# Antibody Fv mutants against a Bradyrhizobium ankyrin repeat protein

The target is an ankyrin repeat domain-containing protein from Bradyrhizobium.

Target sequence: MGRGAKTQLWHEAALGLMEAIARRVKATPSLRGTHLSGPFWNACHGGQLAAAQYLFARGADLDWPAPWSGQTPLDIAEQAGRSNVVAWLLENGAIHGKRSG

Starting heavy (HC) and light (LC) chains, each numbered sequentially: VH: DVQLQESGPSLVKPSQTLSLTCSVTGDSIARRSFSWIRKFPGNRLEYMGYVLITGETGYNPSLKSRISITRDTSKNQYYLDLNSVTTEDTATYYCANRFLKYWGQGTLVTVSA VL: DIVLTQSPATLSVTPGNSVSLSCRASQSIDYYLHWYQQKSHESPRLLIKYASIRESGIPSRFRGRGRGTRFRLSINSVETEDFGMYFCQQDYSEIDTFGGGTKLEIK

Predicted starting complex, target first:
Amino acid sequence: MGRGAKTQLWHEAALGLMEAIARRVKATPSLRGTHLSGPFWNACHGGQLAAAQYLFARGADLDWPAPWSGQTPLDIAEQAGRSNVVAWLLENGAIHGKRSG
Amino acid sequence: DVQLQESGPSLVKPSQTLSLTCSVTGDSIARRSFSWIRKFPGNRLEYMGYVLITGETGYNPSLKSRISITRDTSKNQYYLDLNSVTTEDTATYYCANRFLKYWGQGTLVTVSA
Amino acid sequence: DIVLTQSPATLSVTPGNSVSLSCRASQSIDYYLHWYQQKSHESPRLLIKYASIRESGIPSRFRGRGRGTRFRLSINSVETEDFGMYFCQQDYSEIDTFGGGTKLEIK
């Protein structure tokens, strides 16, 4: 996770720092599409609906499974009790991650 | 359940514009990002480009001067225009969501004099 | 461009035996590698996403692994419905690329 601008976006997303998020995404061409999925996941973990919506609109994967746990944004938002993000994720057809089996 | 279907001509003459439509049901395209992909004879797949929820597009550099992807959210359709086609553009064209889980059935377009 | 090289081009197997398909990337793509099956006259079917996560409805005999530049798809105890083409695809770069495919055919 120690990728300069991506690491910063990861933290800014969890904190919902919208001005910083927008500035960083606009200034960093490589932070687009699927590379926004980790920050998107962390915005959902932090309950940051505006950040989540911003990143989703720019290509984040709604159902990105975190590589360390397999948890999707829906999984982590539910676990963290982020009711607003959970409702929005479900409205957009988000799914739970795969259970081990 | 999301369904995608390609439509358009099956035969296009060299130097003309290939124009295809992807009709989407089961979801609103205003809330999703979409792709165009093609498969050449001989089973080579090529990603052509995307359109994001914001309306922003990105194109394969090999097609950049010839390709346009647009959408009409009121019709729940998105479109591919490929200008100045040659016989090398003969392929099966697919529309798909951005993460390539939901695919249309594909439409064969032949470019021939 | 990130080039994905699949090997072998053709793999012949008797049903019940296991196989492993390789995909090599020309540069690191972390885990942004996905596997598809395509049978004749069908659209590609997503099997494995992010190198190792099975898509919903995909049998457990399909297993993906790898990170960086070297990836494998394993099929344990191949069944008759498994024959067809297999493609790897990366979305690490802005514009996705696909491997050239491996044809899995009955021996």

All structures and outcomes described here are computed predictions, not experimental measurements.

## 1. HC Ile53 and HC Thr54

Q: With the starting design as the reference, what follows from changing HC Ile53 to Trp and HC Thr54 to Met?

A: The mutant comes out far behind in the prediction and is dropped. In the reference, these CDR-H2 residues lie against a target helix, Ile53 on Phe56 and Ala57, and Thr54 on Ala57 and Arg58. The mutant cannot be placed reliably on the target. Two larger side chains may crowd the helix, but their effects cannot be separated here.

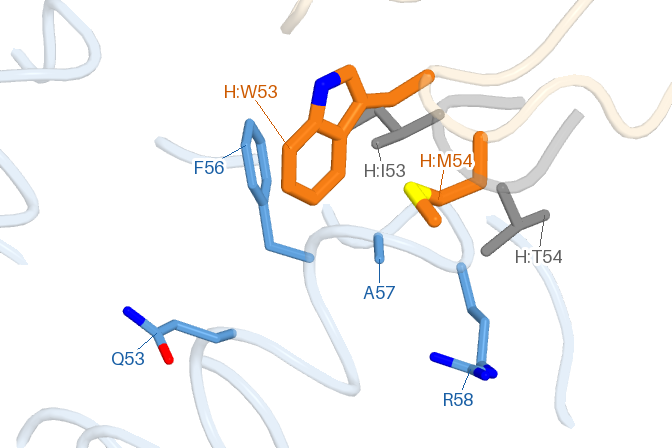
HC Ile53 to Trp and HC Thr54 to Met beside target Gln53, Phe56, Ala57 and Arg58, with old side chains gray, new ones orange and target residues blue. Only one of the repeated predictions is pictured each time, with dashes for its possible hydrogen bonds; some don't hold up in repeat predictions, and the text doesn't count them.

## 2. HC Ile53

Q: How does HC Ile53 to Phe fare alone?

A: It is strongly disfavored by the calculation, so Ile53 stays. Again no dependable bound structure emerges. Phe is hydrophobic like Ile, which suggests that the spot beside target Phe56 and Ala57 needs a compact, branched shape and accommodates an aromatic ring poorly.

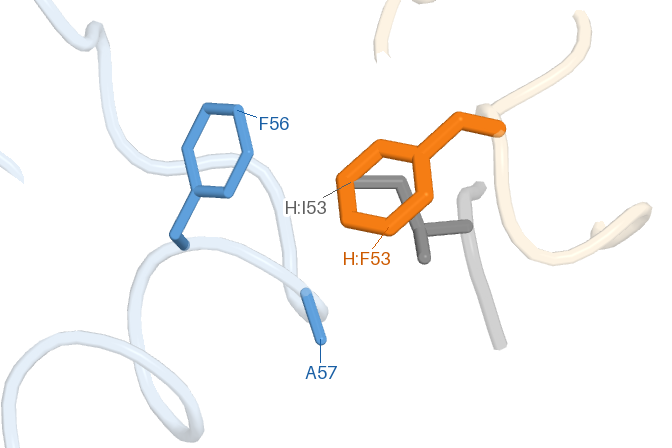
HC Ile53 to Phe beside target Phe56 and Ala57.

## 3. HC Tyr50 and LC Tyr50

Q: What is the effect of HC Tyr50 to Glu together with LC Tyr50 to Leu?

A: The predicted effect is strongly negative, and neither change is kept. HC Tyr50, in CDR-H2, only grazes target Arg32, whereas Glu forms a salt bridge with it. In CDR-L2, Leu preserves the packing of LC Tyr50 on target Trp64 and Pro65 but cannot make its hydrogen bond to Asp61.

Elsewhere, LC Asp91 gains a hydrogen bond to target Thr34, and HC Leu52 loses contact with target Arg58. Either change could be responsible, but a new salt bridge evidently does not guarantee a gain.

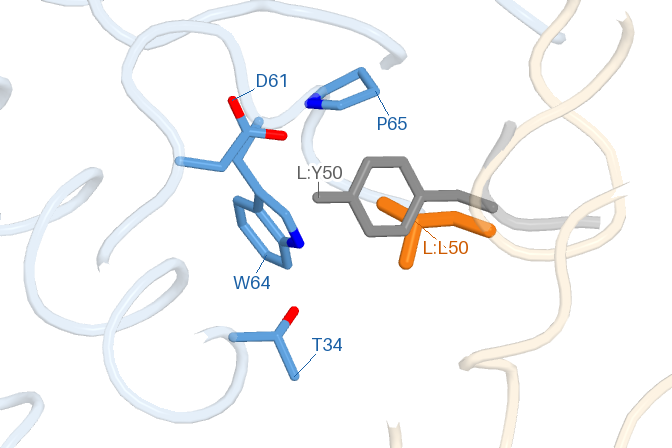
LC Tyr50 to Leu with target Thr34, Asp61, Trp64 and Pro65.

## 4. HC Thr54

Q: Does HC Thr54 to Ser make a difference?

A: The prediction is essentially level, and the reference stands. Ser, one methyl group smaller, still rests on target Ala57 and adds a hydrogen bond between their backbones. It gives up the packing on target Arg58, while LC Tyr32 loses a hydrogen bond to target Lys6. These gains and losses may cancel.

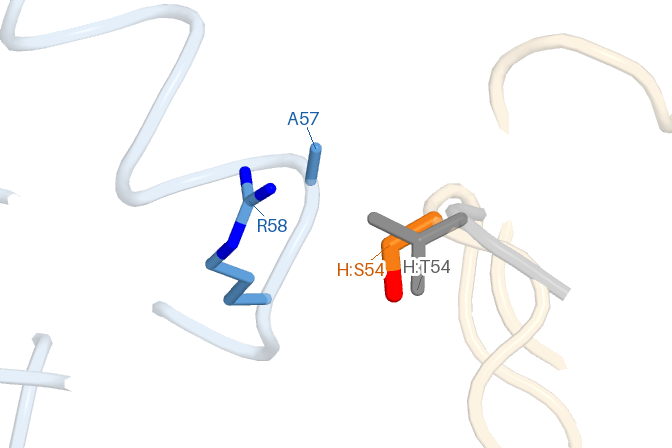
HC Thr54 to Ser beside target Ala57 and Arg58.

## 5. LC Arg54

Q: What happens on changing LC Arg54 to Leu?

A: The calculation shows no real preference, so Arg54 remains. Neither residue makes lasting contact with the target from this CDR-L2 position, which probably explains why removing the charge matters so little.

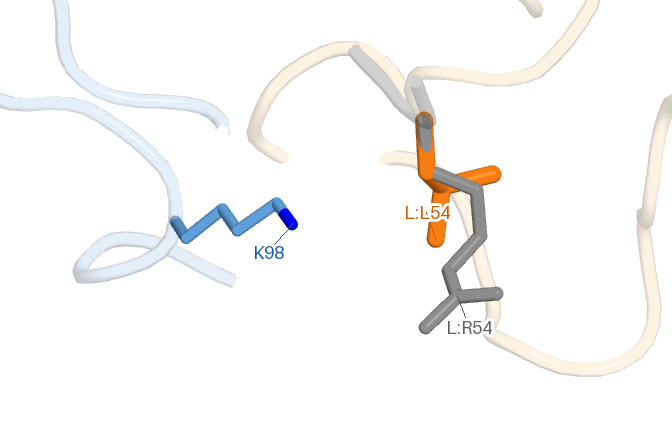
LC Arg54 to Leu, shown with target Lys98.

## 6. LC Asp91

Q: How does LC Asp91 to Asn compare?

A: It is predicted to improve binding and becomes the reference. Asp91, in CDR-L3, packs against target Thr34. Asn keeps that contact and adds a hydrogen bond to Thr34 through its own backbone, although LC Tyr32 loses its bond to target Lys6. A neutral amide is less costly to shield from water than a carboxylate, which may let the loop settle against this uncharged target residue.

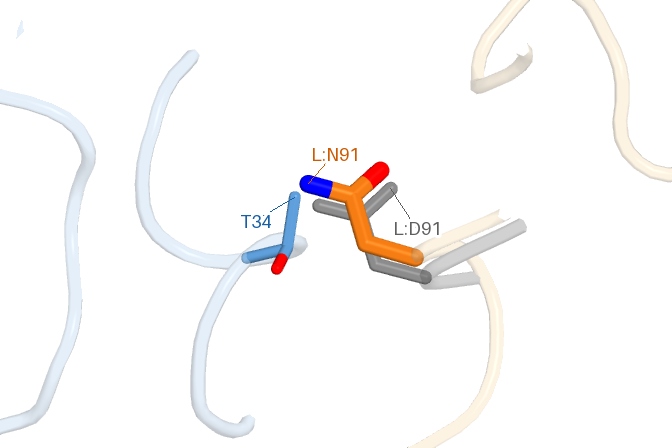
LC Asp91 to Asn beside target Thr34.

## 7. HC Leu52 and LC Tyr50

Q: On this new reference, what do HC Leu52 to Ile and LC Tyr50 to Phe do?

A: The pair falls far behind in the prediction and is set aside. In CDR-H2, Ile52 packs on target Arg58 as Leu did. LC Phe50 still lies against target Trp64 and Pro65, but lacks the hydroxyl that bonded to Asp61. LC Asn91 also loses its backbone bond to target Thr34. The missing hydroxyl is a plausible cause, though the altered branching at HC position 52 could contribute.

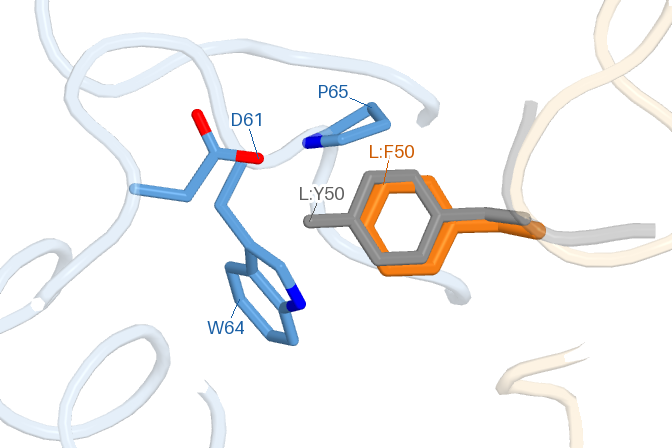
LC Tyr50 to Phe with target Asp61, Trp64 and Pro65.

## 8. HC Arg32

Q: What comes of HC Arg32 to Tyr?

A: This change is predicted to impair binding, so Arg32 stays. From CDR-H1, the Arg lies against target Asn92 and hydrogen-bonds to its backbone. Tyr finds no stable contact. A rigid ring probably cannot replace a long, flexible side chain tipped with several hydrogen-bond donors.

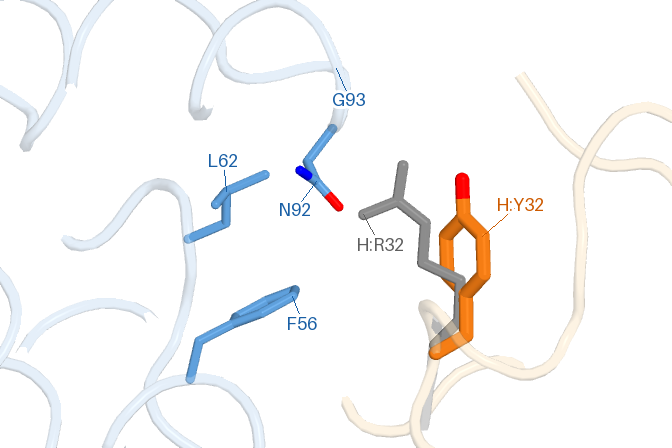
HC Arg32 to Tyr with target Phe56, Leu62, Asn92 and Gly93.

## 9. HC Glu56 and LC Tyr50

Q: How does a mutant with HC Glu56 to Gln and LC Tyr50 to Leu fare?

A: The calculation disfavors it heavily, and it is discarded. In the reference, Glu56 in CDR-H2 forms a salt bridge with target Arg32, and LC Tyr50 bonds to target Asp61 while packing on Trp64 and Pro65. The mutant's position on the target is too uncertain to read contacts from. Gln lacks the charge and Leu the hydroxyl, so either loss, or both, may be at fault.

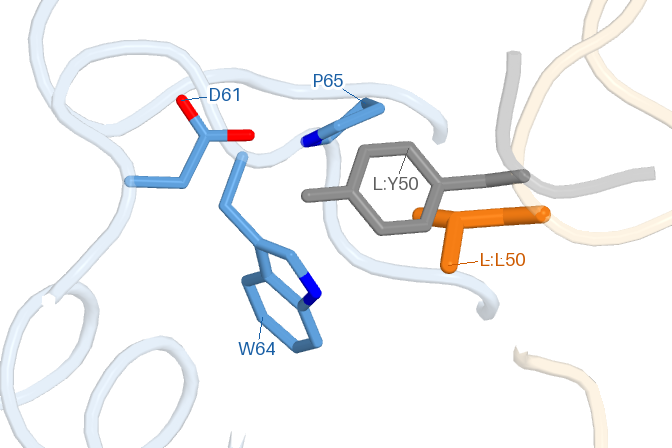
LC Tyr50 to Leu with target Asp61, Trp64 and Pro65.

## 10. LC Tyr32

Q: What is the result of LC Tyr32 to Phe?

A: The predicted effect is negative, and Tyr32 is retained. Both rings pack on target Thr34 and His35 from CDR-L1, but in the mutant LC Ile53 loses contact with target Pro65. The hydroxyl may help position the light chain. It has no steady hydrogen bond to the target in this reference, however, so the contacts do not fully explain the result.

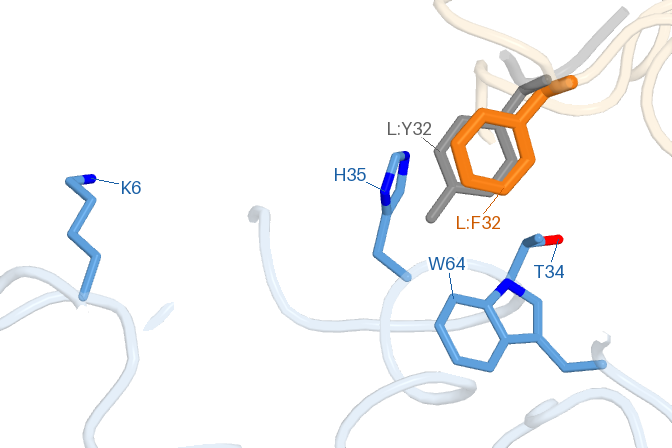
LC Tyr32 to Phe with target Lys6, Thr34, His35 and Trp64.

## 11. HC Arg31 and LC Arg54

Q: What follows from combining HC Arg31 to Asn with LC Arg54 to Trp?

A: The mutant roughly ties in the prediction and is not adopted. Arg31, in CDR-H1, bonds to the backbone of target Glu91, while Asn merely brushes Phe56 and Asn92. Unlike LC Arg54, Trp reaches the target's tail, packing on Lys98, Arg99 and Ser100 and forming a backbone-to-backbone bond with Lys98.

LC Tyr31 also gains a hydrogen bond to target Trp64, LC Tyr50 gains packing on target Asp61, and HC Arg32 shifts its bond from the backbone of target Asn92 to the side chain. The added contacts bring no net benefit, perhaps because the tail is mobile or because losses offset them.

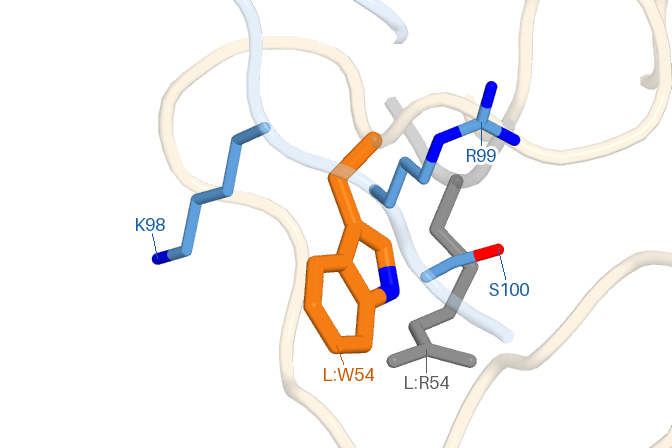
LC Arg54 to Trp with target Lys98, Arg99 and Ser100.

## 12. HC Thr54 and LC Glu94

Q: What happens when HC Thr54 to Ser is paired with LC Glu94 to Asp?

A: This mutant comes out ahead in the prediction, and both changes enter the reference. Ser54 forms the backbone-to-backbone bond with target Ala57, this time keeping contact with Arg58. In CDR-L3, Asp94 preserves the salt bridge that Glu made with target Arg32 and also packs against it. HC Tyr50 gains a hydrogen bond to that arginine and LC Tyr31 gains one to target Trp64, while LC Tyr32 loses contact with target His35.

The shorter acid may hold target Arg32 more snugly. Ser54 alone was neutral on the earlier reference, but Asp94 is never tested alone, so the credit belongs to the pair.

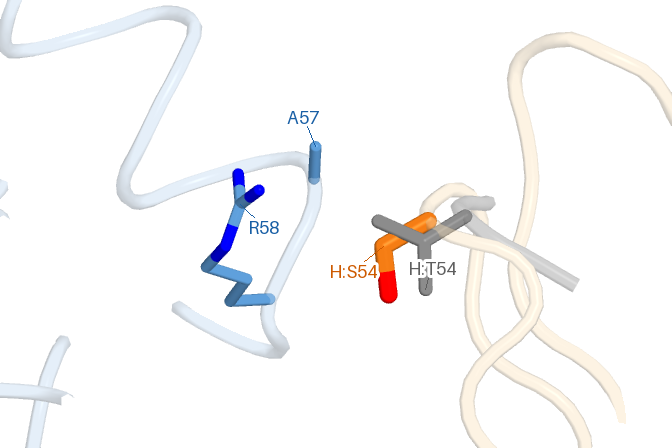
HC Thr54 to Ser beside target Ala57 and Arg58.

## 13. HC Arg32 and LC Asn91

Q: How do HC Arg32 to Lys and LC Asn91 to Ser compare with the updated reference?

A: Together they are disfavored by the calculation, and neither is carried forward. Lys keeps the charge but loses the bond to the backbone of target Asn92, only skimming that residue and Phe56. Ser91 loses the backbone bond to target Thr34 and hardly contacts it. Both side chains may be too short for their roles, though their shares of the loss are unknown.

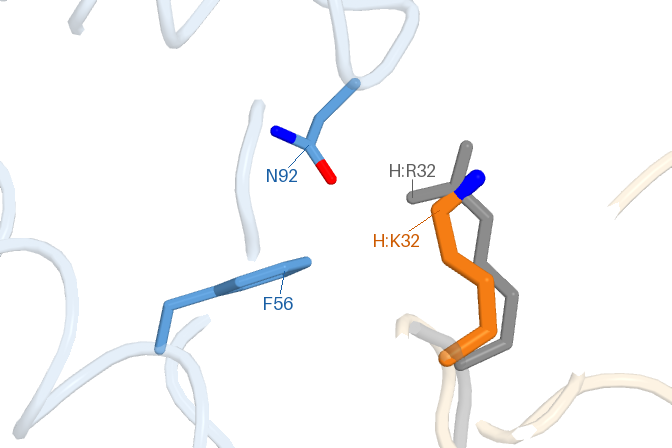
HC Arg32 to Lys with target Phe56 and Asn92.

## 14. HC Arg31 and LC Arg54

Q: What is the effect of HC Arg31 to Lys with LC Arg54 to Leu?

A: Predicted binding is about unchanged, and the reference holds. HC Arg31 now only brushes target Phe56 and Asn92, and Lys brushes just Phe56. LC Leu54 makes faint contact with target Lys98, where Arg had nothing steady. Both positions appear peripheral.

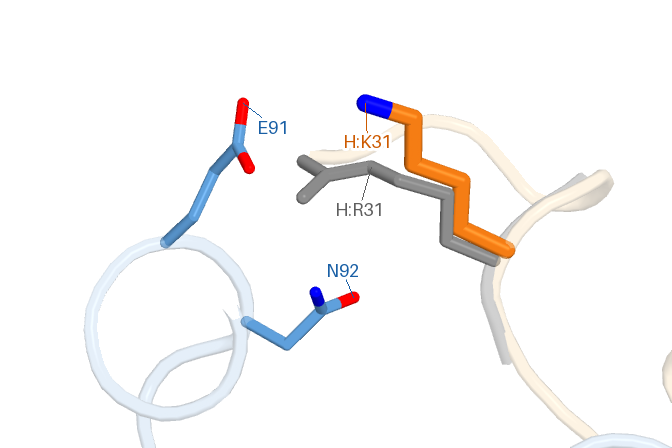
HC Arg31 to Lys with target Glu91 and Asn92.

## 15. HC Arg31

Q: How does HC Arg31 to Lys fare by itself?

A: The predicted effect is negligible, so Arg31 stays. Lys trades the light contact with target Phe56 and Asn92 for equally light contact with those two and Glu91. Neither side chain seems to anchor the interface.

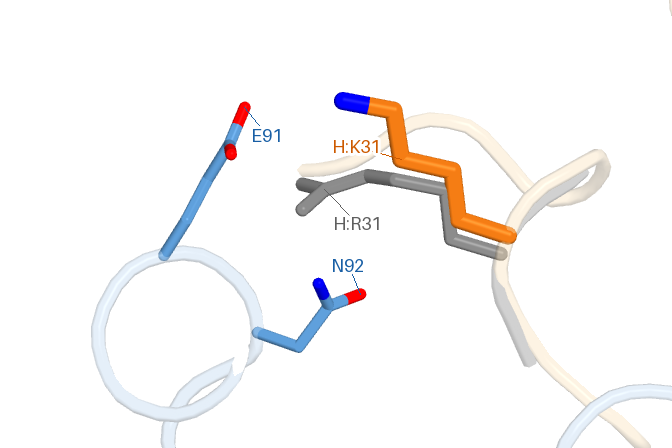
HC Arg31 to Lys with target Glu91 and Asn92.

## The best design and what the target wants

The best design comes from mutant 12 and carries HC Thr54 to Ser, LC Asp91 to Asn and LC Glu94 to Asp. It is favored over the starting design, and its interface is predicted with confidence.

Final sequences: VH: DVQLQESGPSLVKPSQTLSLTCSVTGDSIARRSFSWIRKFPGNRLEYMGYVLISGETGYNPSLKSRISITRDTSKNQYYLDLNSVTTEDTATYYCANRFLKYWGQGTLVTVSA VL: DIVLTQSPATLSVTPGNSVSLSCRASQSIDYYLHWYQQKSHESPRLLIKYASIRESGIPSRFRGRGRGTRFRLSINSVETEDFGMYFCQQNYSDIDTFGGGTKLEIK

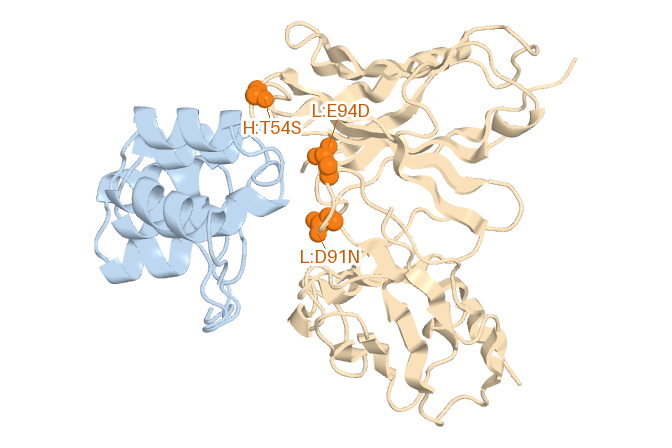
The whole final complex, with the target pale blue, the binder pale orange and the side chains that differ from the start as orange spheres.

Around target Arg32, the predictions favor acids at HC 56 and LC 94, with a hydrogen bond from HC Tyr50. At target Thr34 and His35, they favor neutral Asn at LC 91 and Tyr at LC 32, alongside LC Tyr92, which is never varied.

The target's Phe56 to Arg58 stretch suits compact side chains: Leu at HC 52, Ile at HC 53, and Ser or Thr at HC 54. Target Asn92 is best served by Arg at HC 32. The loop from target Ala60 to Pro67 meets HC Phe99, LC Tyr31, LC Ile53 and LC Tyr50. Of these only LC Tyr50 is varied, and every mutant replacing it falls far behind, although always with a second change.

The predictions argue against aromatic bulk at HC 53, replacing HC Arg32, and removing the hydroxyl from LC Tyr32 or, probably, LC Tyr50. HC 31 and LC 54 tolerate the changes tried but offer no predicted gain.